Refining a helical minibinder against an ImmA/IrrE family metallo-endopeptidase

The site on this ImmA/IrrE family metallo-endopeptidase from Eubacteriales poses a problem of mixed chemistry. Aromatic and aliphatic side chains lie beside loops bearing acids and exposed backbone, so a binder must cover greasy surface while accommodating polar groups that would otherwise face water.

Target sequence: MTRAEHEARRLLEQYGEHNPEILAERMGVRTILCDLPESVEGFYHCFRGHPIIYLADRLPPCRRRAVCGHELGHAVLHGDINSLLLEEGDERMEREADLFAAVLLLSEGHEDCCDVQSMVRETGLPEQTVRRVYDLL

Starting binder, 73 residues: MNNKELINFLVHLMDSLRKKIKKLYKKKKKISKGNKEKIKKLDKRIKQLEEMLEFLKDQVEKILEEEEEEEEQ

Modelled complex:
């Protein structure tokens, strides 16, 4: 089990919450919904001890939760970065954040109508990542 | 977070973006012109950060205008 999977499951157990937007609040990570530029769905930034996640308010709820989970993954796993400033080639950090988000969103007890393709379509998370977590449920 | 703290937060983020954009332009100058995919990805990234800069500038201006209107009333 990777660190991303381990940390996501640990936080789920500790706080009892699958919704990343609510989980972030319980962890003391502020979330702000705003009218971000079309090319930016969200980002994480910590300044002088104030960790903040920004989310585009135009996003459908399921996509917004996935983006929030991704940014919260950065806050938990990568700590003192600004996600807007990540270098090209930091694909490992992006994959880890996506995996973190997938564990949060998919570890809720799933009903028969929630298949892999539906989750990929609604969340926008990579299919490979969603399938990995879905197969472990 | 009050408006003064928010403005400081946004200005700091804008400074960080400006520095990153300069770094990306320097990186772009060093890339071989035949590597069109790498240049295209870098241009897309630069445009994204420049759009974010303009958005942040507009947000700071809106906060300052709202404060001026409240003081005048």
């Amino acid at each position: 089990m990777t660190r991303a999977e381990h940390e996501a499951r640990r936080l789920l157990e500790q706080y009892g919450e699958h919704n990343p937007e609510i989980l972030a609040e319980r962890m003391g990570v502020r979330t702000i919904l705003c009218d971000l530029p079309e090319s930016v769905e969200g980002f994480y930034h910590c300044f002088r001890g104030h960790p903040i996640i920004y989310l585009a308010d135009r996003l459908p709820p399921c996509r917004r939760r996935a983006v929030c989970g991704h940014e919260l993954g950065h806050a938990v796993l990568h700590g003192d970065i600004n996600s807007l400033l990540l270098e090209e080639g930091d694909e490992r950090m992006e994959r880890e954040a996506d995996l973190f988000a997938a564990v949060l969103l998919l570890s809720e007890g799933h009903e028969d109508c929630c298949d892999v393709q539906s989750m990929v379509r609604e969340t926008g998370l990579p299919e490979q990542t969603v399938r990995r977590v879905y197969d472990l449920l | 977070m009050n408006n003064k703290e928010l403005i400081n937060f946004l200005v700091h983020l804008m400074d960080s973006l400006r520095k990153k954009i300069k770094k990306l332009y320097k990186k772009k100058k060093k890339i071989s012109k035949g590597n069109k995919e790498k240049i295209k990805k870098l241009d897309k990234r630069i445009k994204q950060l420049e759009e974010m800069l303009e958005f942040l500038k507009d947000q700071v201006e809106k906060i300052l205008e709202e404060e001026e209107e409240e003081e005048e009333q």

All structures are computed, and every effect on binding is a prediction model's judgment of the interface, not a measurement.

The binder presents two helices. On the first, F9, H12 and L13 cover the target's strands around F43, H45 and F47, while K20 and K23 pair with target E87. On the second, Q48, E51, M52 and F55 follow the target from C34 to V40, and R45 hydrogen bonds to the backbone of target L84 and L86. Each round alters the incumbent, the best design so far. Changes always refer to binder residues.

Round 1 tries Q48->R + M52->I, which scores about level with the start. The arginine still touches target V40 but gives up glutamine's hydrogen bond to the S39 backbone. Isoleucine keeps V40 and trades the target's L36, P37 and F43 for L84. The surface seems to allow more than one packing arrangement, and the start remains the incumbent.

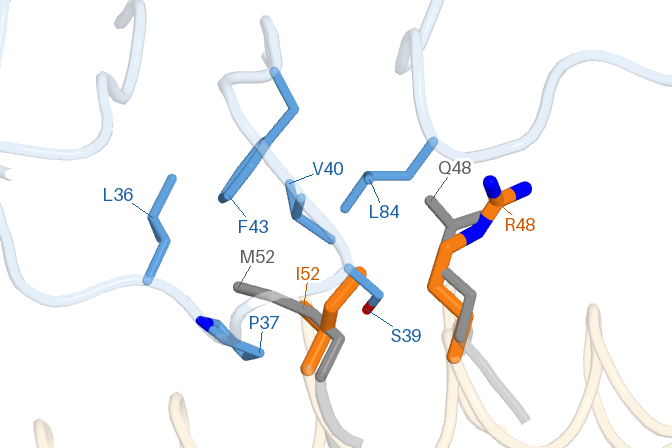
M52->I and Q48->R near target L36, P37, S39, V40, F43 and L84, with old side chains gray, new ones orange and target residues blue. Only one of the repeated predictions is pictured each time, with dashes for its possible hydrogen bonds; the text goes by what most predictions agree on, which may be fewer bonds.

Round 2, M52->W + F55->Y, is expected to be a far weaker binder. The model cannot place it reliably, so there are no new contacts to read. Tryptophan may be too bulky for the space methionine fills between target L36, V40 and F43, though the tyrosine could also contribute.

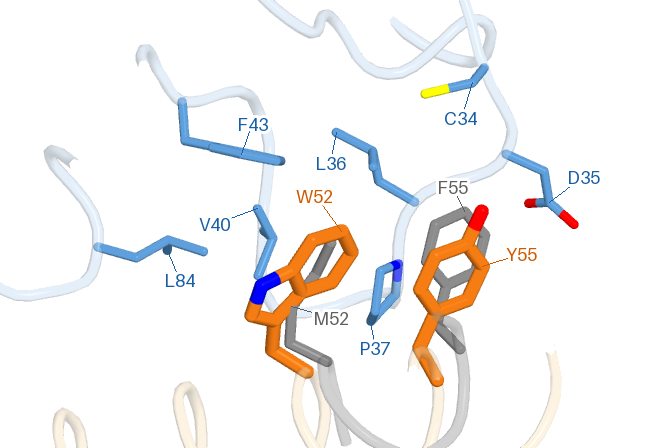
M52->W and F55->Y with target C34 to P37, V40, F43 and L84.

In round 3, F9->V + N35->D scores above the start and becomes the incumbent. Phenylalanine lay against target H45, F47, I52 and Y54, whereas valine keeps only F47. Meanwhile binder L13 gains target H45 and binder M1 gains target R30, so a smaller side chain may let the first helix settle differently. Position 35, in a binder loop, has no lasting contact either way, but an indirect role cannot be excluded.

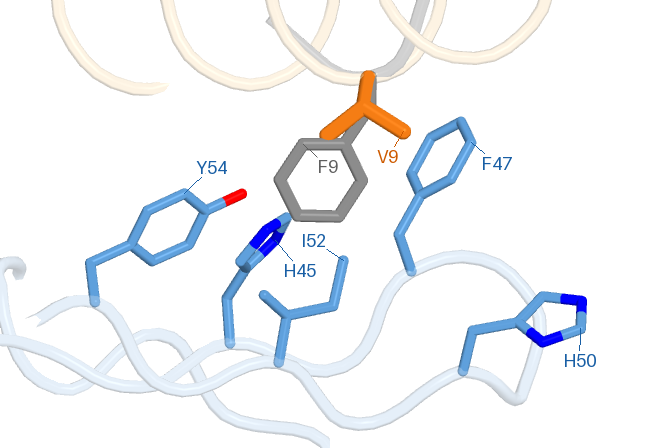
F9->V beside target H45, F47, H50, I52 and Y54.

Round 4 brings L6->F + H12->N, with no clear difference in score. The new ring reaches target I32, which leucine did not, and asparagine stays on target F47 as histidine did. Binder M1 leaves target R30. Gains and losses may cancel, and neither change is kept.

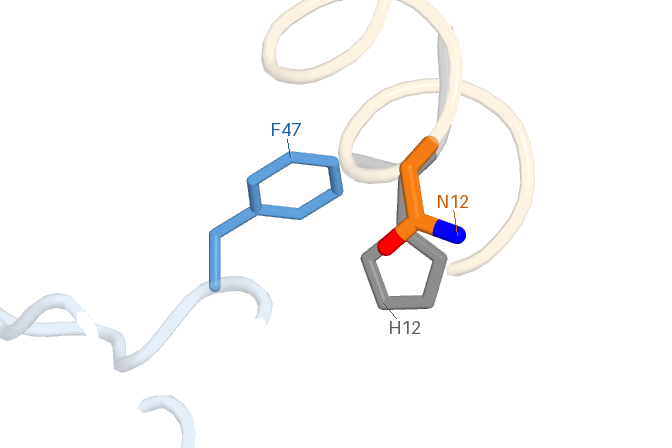
H12->N next to target F47.

With V11->N + Q48->E, round 5 is expected to be a weaker binder. Position 11 stays out of the interface, but glutamate at 48 loses glutamine's contacts with target S39 and V40, and binder E51 lets go of P37 and S39. Glutamine can donate a hydrogen bond to backbone oxygen and a charged carboxylate cannot, which may explain the loosening.

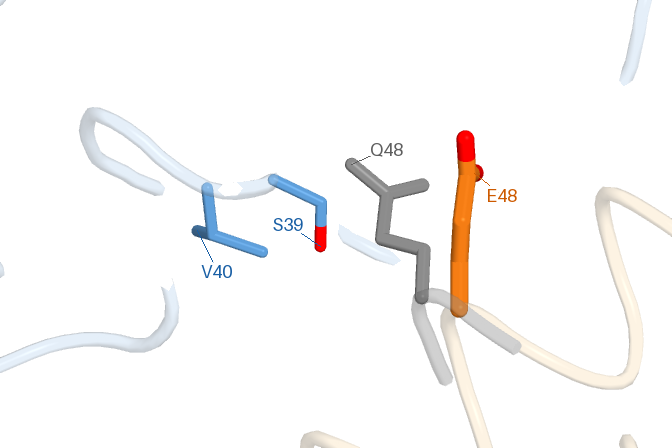
Q48->E beside target S39 and V40.

The round 6 pair, H12->R + K41->Y, scores below the incumbent. Arginine keeps the contact with target F47 but brings positive charge close to the target's R48. Tyrosine rests on target E88, which lysine only grazed, and binder K38 gains a salt bridge there. Repulsion is a plausible cost, along with lost contacts to target R30 and H45.

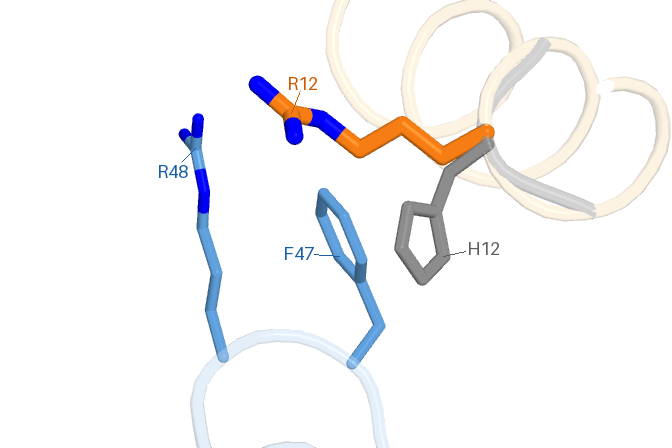
H12->R with target F47 and R48.

Round 7 combines K20->R + Q48->E and is expected to bind more weakly. Arginine preserves lysine's interactions with target L85 and E87 and adds packing on E87. Glutamate touches target S39 but again lacks the backbone hydrogen bond and the V40 contact. Position 48 is the likelier cause, although it is not changed alone.

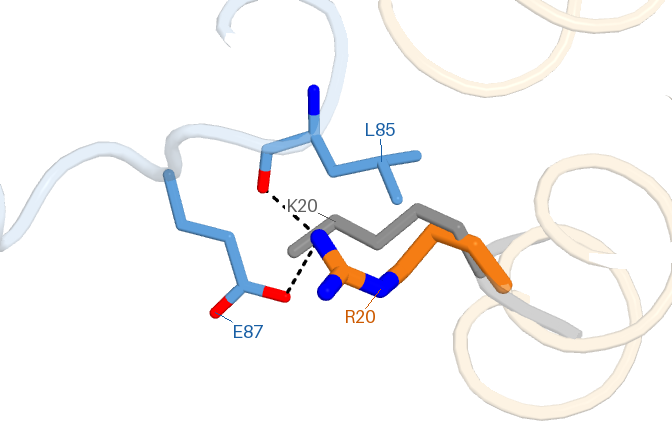
K20->R beside target L85 and E87.

H12->N + K22->A + Q48->E + E51->A, in round 8, scores far below the incumbent. Asparagine holds target F47, and position 22 makes no lasting contact. Positions 48 and 51 still pack against the target loop, but both of their hydrogen bonds to S39 disappear. This suggests that covering the loop is not enough without polar partners.

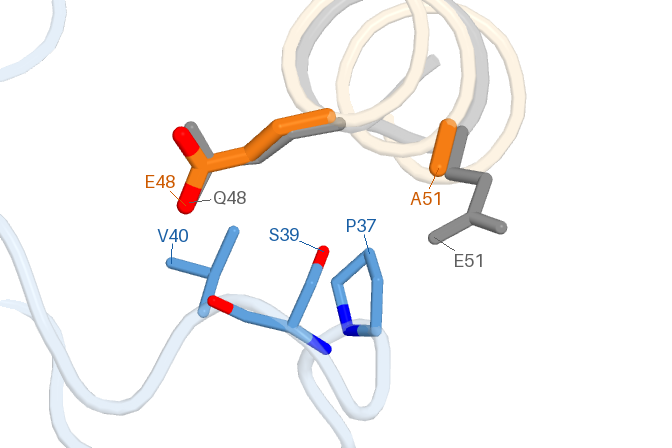
Q48->E and E51->A along target P37, S39 and V40.

Round 9 makes M1->N + V9->T + L13->F + L49->H, and the result is expected to be a weaker binder. Threonine stays on target F47. Phenylalanine at 13 keeps target F43 and exchanges H45 for N82, L84 and L85. However, asparagine loses target R30, histidine hardly reaches the L84 that leucine covered, and binder R45 loses its bond to that residue's backbone. Replacing three hydrophobic side chains with polar ones may outweigh the ring's extra reach.

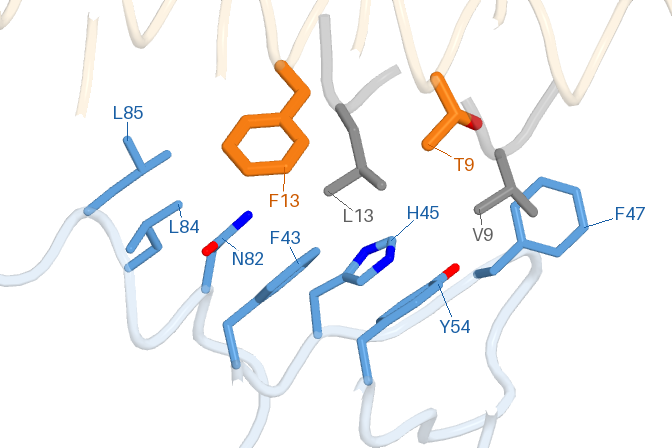
L13->F and V9->T among target F43, H45, F47, Y54, N82, L84 and L85.

Round 10, V9->I + M52->L, scores far below the incumbent. Isoleucine meets target F47 as valine did. Leucine retains target F43 and L84 but drops methionine's contacts with L36 and P37, while binder R45 loses its bond to the L86 backbone. Isoleucine at 52 also gave up L36 and P37 without an evident penalty, so the contacts do not fully explain so large a fall.

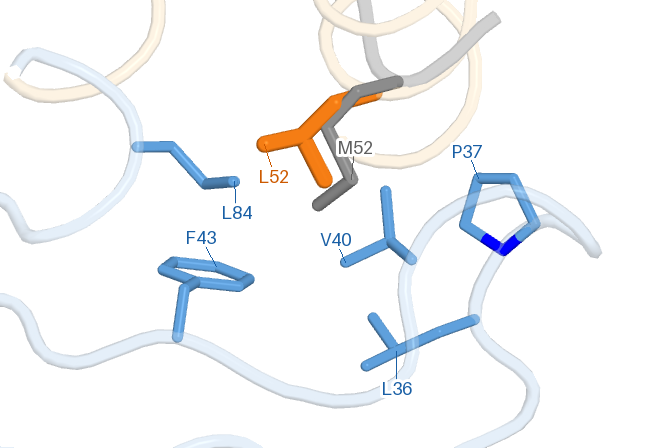
M52->L near target L36, P37, V40, F43 and L84.

Round 11 introduces L6->F + I7->V + R45->K + M52->V, which is expected to be a stronger binder and takes over as incumbent. Phenylalanine adds target I32, position 7 stays clear of the target, and lysine preserves both of arginine's backbone bonds. Valine leaves target L36, P37 and F43 and sits on V40 and L84, as isoleucine did, hinting that beta-branched side chains suit this spot. Binder K27 also gains a salt bridge to target E87, and binder K41 packs against E88. No single change can take the credit.

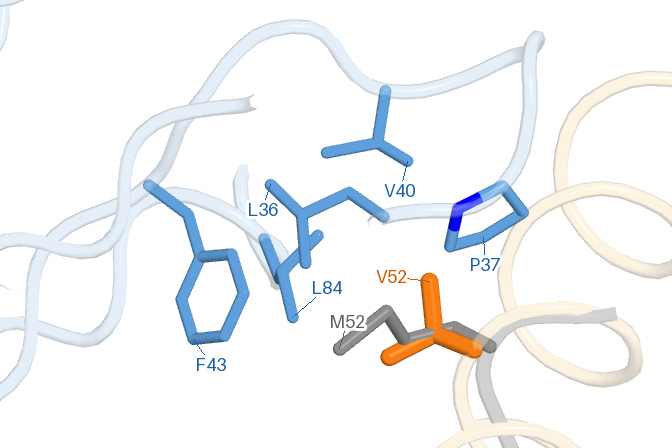
M52->V near target L36, P37, V40, F43 and L84.

For round 12, L10->E + L13->Y scores on a par with the new incumbent and is set aside. Where leucine only brushed target Y54, glutamate hydrogen bonds to both Y54 and H45. Tyrosine adds target N82 to the existing F43 and H45 contacts. The cost of removing water from these polar groups, plus the lost bridge from binder K27 to target E87, may offset the gains.

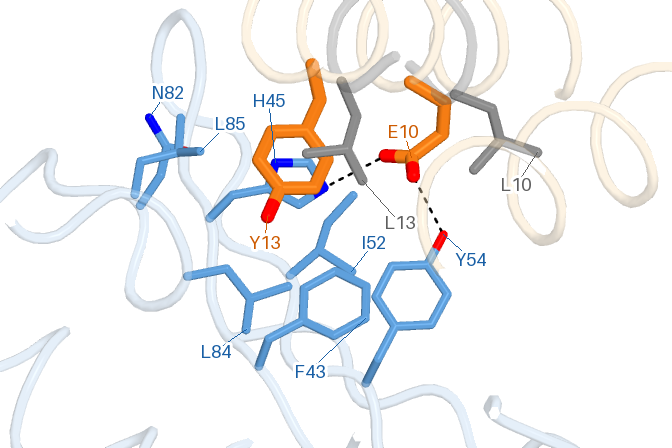
L13->Y and L10->E with target F43, H45, I52, Y54, N82, L84 and L85.

A far weaker binder is expected from round 13, M1->D + K27->R + Q48->T + F55->N. Arginine maintains the bridge to target E87, but aspartate loses target R30, and threonine bonds to S39 without covering V40. Asparagine bonds to the backbone of target D35 while abandoning the ring's contacts with C34, L36 and P37. That lost hydrophobic coverage probably matters, though several things change at once.

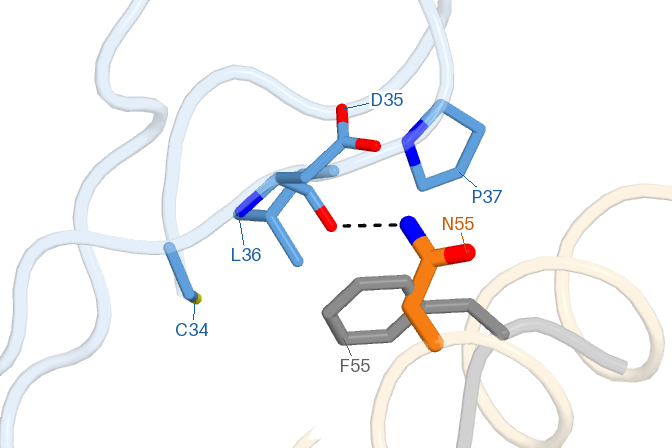
F55->N beside target C34, D35, L36 and P37.

Round 14 tests S16->Q + K27->R, which scores above the incumbent and replaces it. Serine scarcely reached target L85, while the longer glutamine hydrogen bonds to target N82. Arginine continues lysine's salt bridge with target E87. The added bond is the most visible explanation, but arginine's broader charged group may help too.

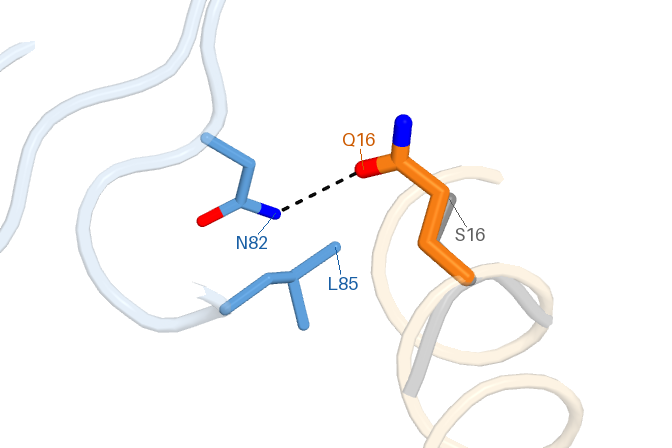
S16->Q near target N82 and L85.

Round 15's K28->R + F55->L is expected to be a weaker binder. Position 28 has no persistent contact before or after. Leucine reaches only target L36, where phenylalanine spanned C34 to P37, and binder V52 slips from target V40 to P37. Being hydrophobic is apparently insufficient at 55, where a broad, flat side chain seems to fit better.

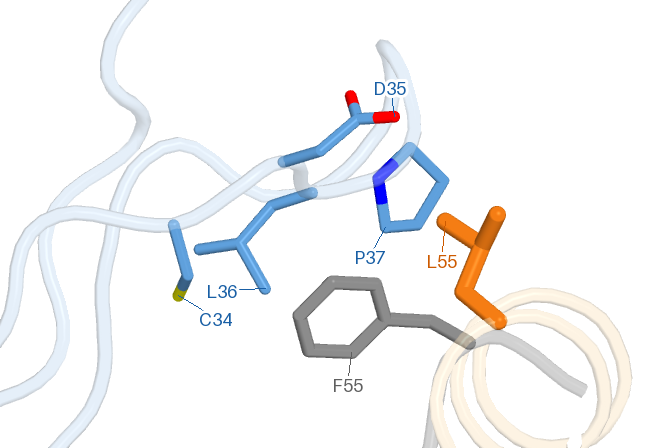
F55->L beside target C34, D35, L36 and P37.

In round 16, H12->L + L24->R scores far below the incumbent. Leucine still touches target F47, and arginine forms a salt bridge with the E87 that its predecessor barely reached. Yet binder Q16 loses target N82, L17 loses L84, and K20 stops packing on E87. Another cation may disturb a site already served by two, or histidine may position the helix better than leucine.

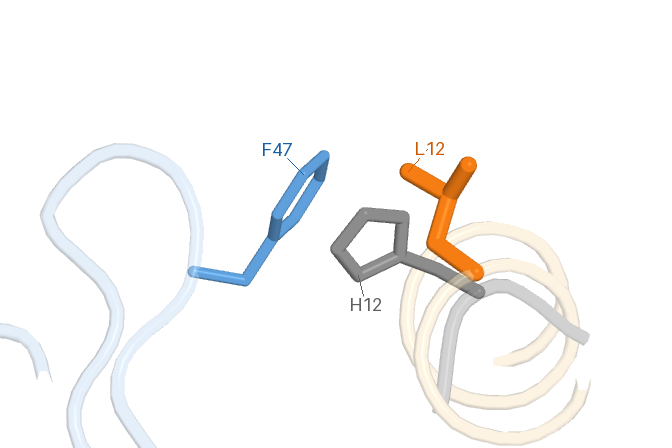
H12->L next to target F47.

Round 17, Q16->E + F55->Y, scores about even with the incumbent, which stays. Glutamate keeps the bond to target N82, whose amide can donate to either side chain. Tyrosine covers target C34 to P37 just as phenylalanine does. Its tolerance here points to tryptophan as the likelier problem in round 2.

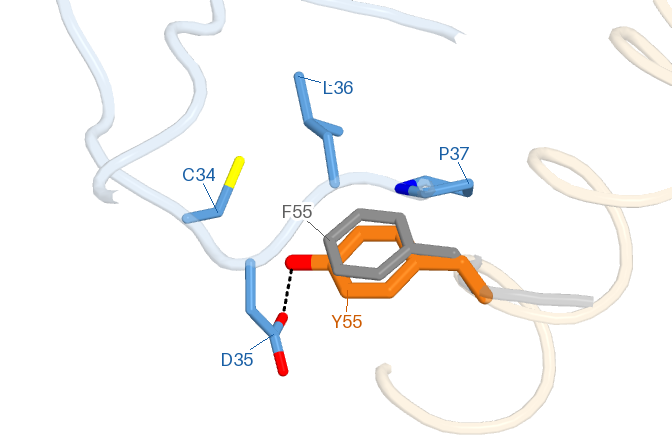
F55->Y beside target C34, D35, L36 and P37.

Round 18 applies M1->E + N8->M + Q16->W + K45->Q and is expected to be a far weaker binder. No trustworthy binding arrangement emerges. The replaced residues touched target R30, skimmed F47, and hydrogen bonded to N82 and the backbone of L84 and L86, respectively. Tryptophan may crowd the interface and glutamine removes a charge near target acids, but the cause is unresolved.

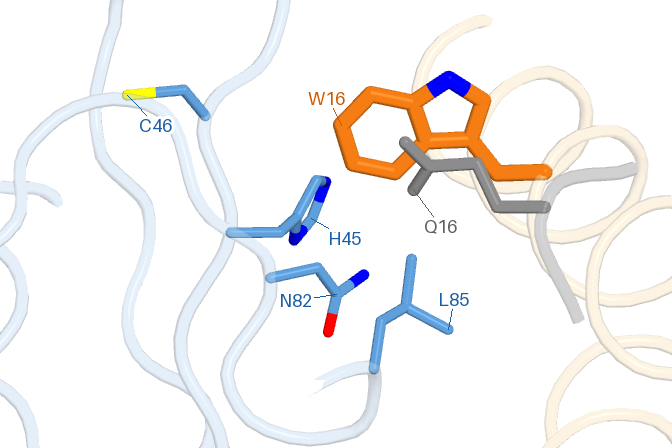
Q16->W with target H45, C46, N82 and L85.

The best design overall comes from round 14 and carries L6->F + I7->V + F9->V + S16->Q + K27->R + N35->D + R45->K + M52->V. It scores far above the start, with a confidently predicted interface.

Final sequence: MNNKEFVNVLVHLMDQLRKKIKKLYKRKKKISKGDKEKIKKLDKKIKQLEEVLEFLKDQVEKILEEEEEEEEQ

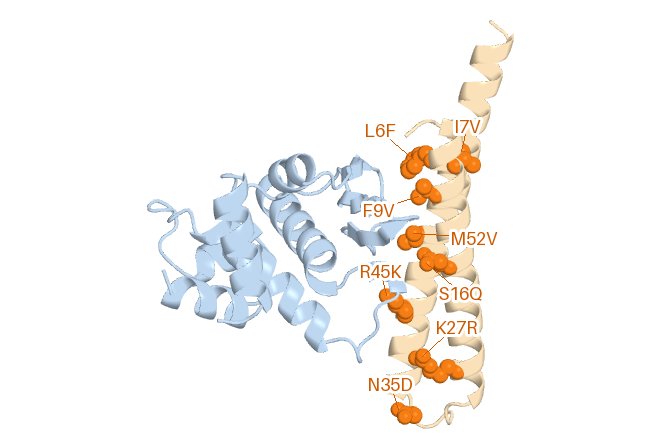
The whole final complex, with the target pale blue, the binder pale orange and side chains that differ from the start as orange spheres.

The predictions favor hydrophobic coverage matched to the available space. On the binder's first helix, that means phenylalanine at 6 against target I32, valine at 9 and histidine at 12 against F47, and leucine or tyrosine at 13 over F43 and H45. On the second, it means leucine at 49 on target L84, a compact beta-branched residue at 52 on V40 and L84, and phenylalanine or tyrosine at 55 across C34 to P37.

Around that core, they favor glutamine or glutamate at binder 16 for target N82, Q48 and E51 for target S39, and positive side chains at 20, 27, 41 and 45 for target E87, E88 and the nearby backbone. Though all were tried in combination, the choices to avoid appear to be glutamate at 48, arginine or leucine at 12, tryptophan at 16 or 52, leucine at 52, polar replacements for M1, and loss of the ring at 55.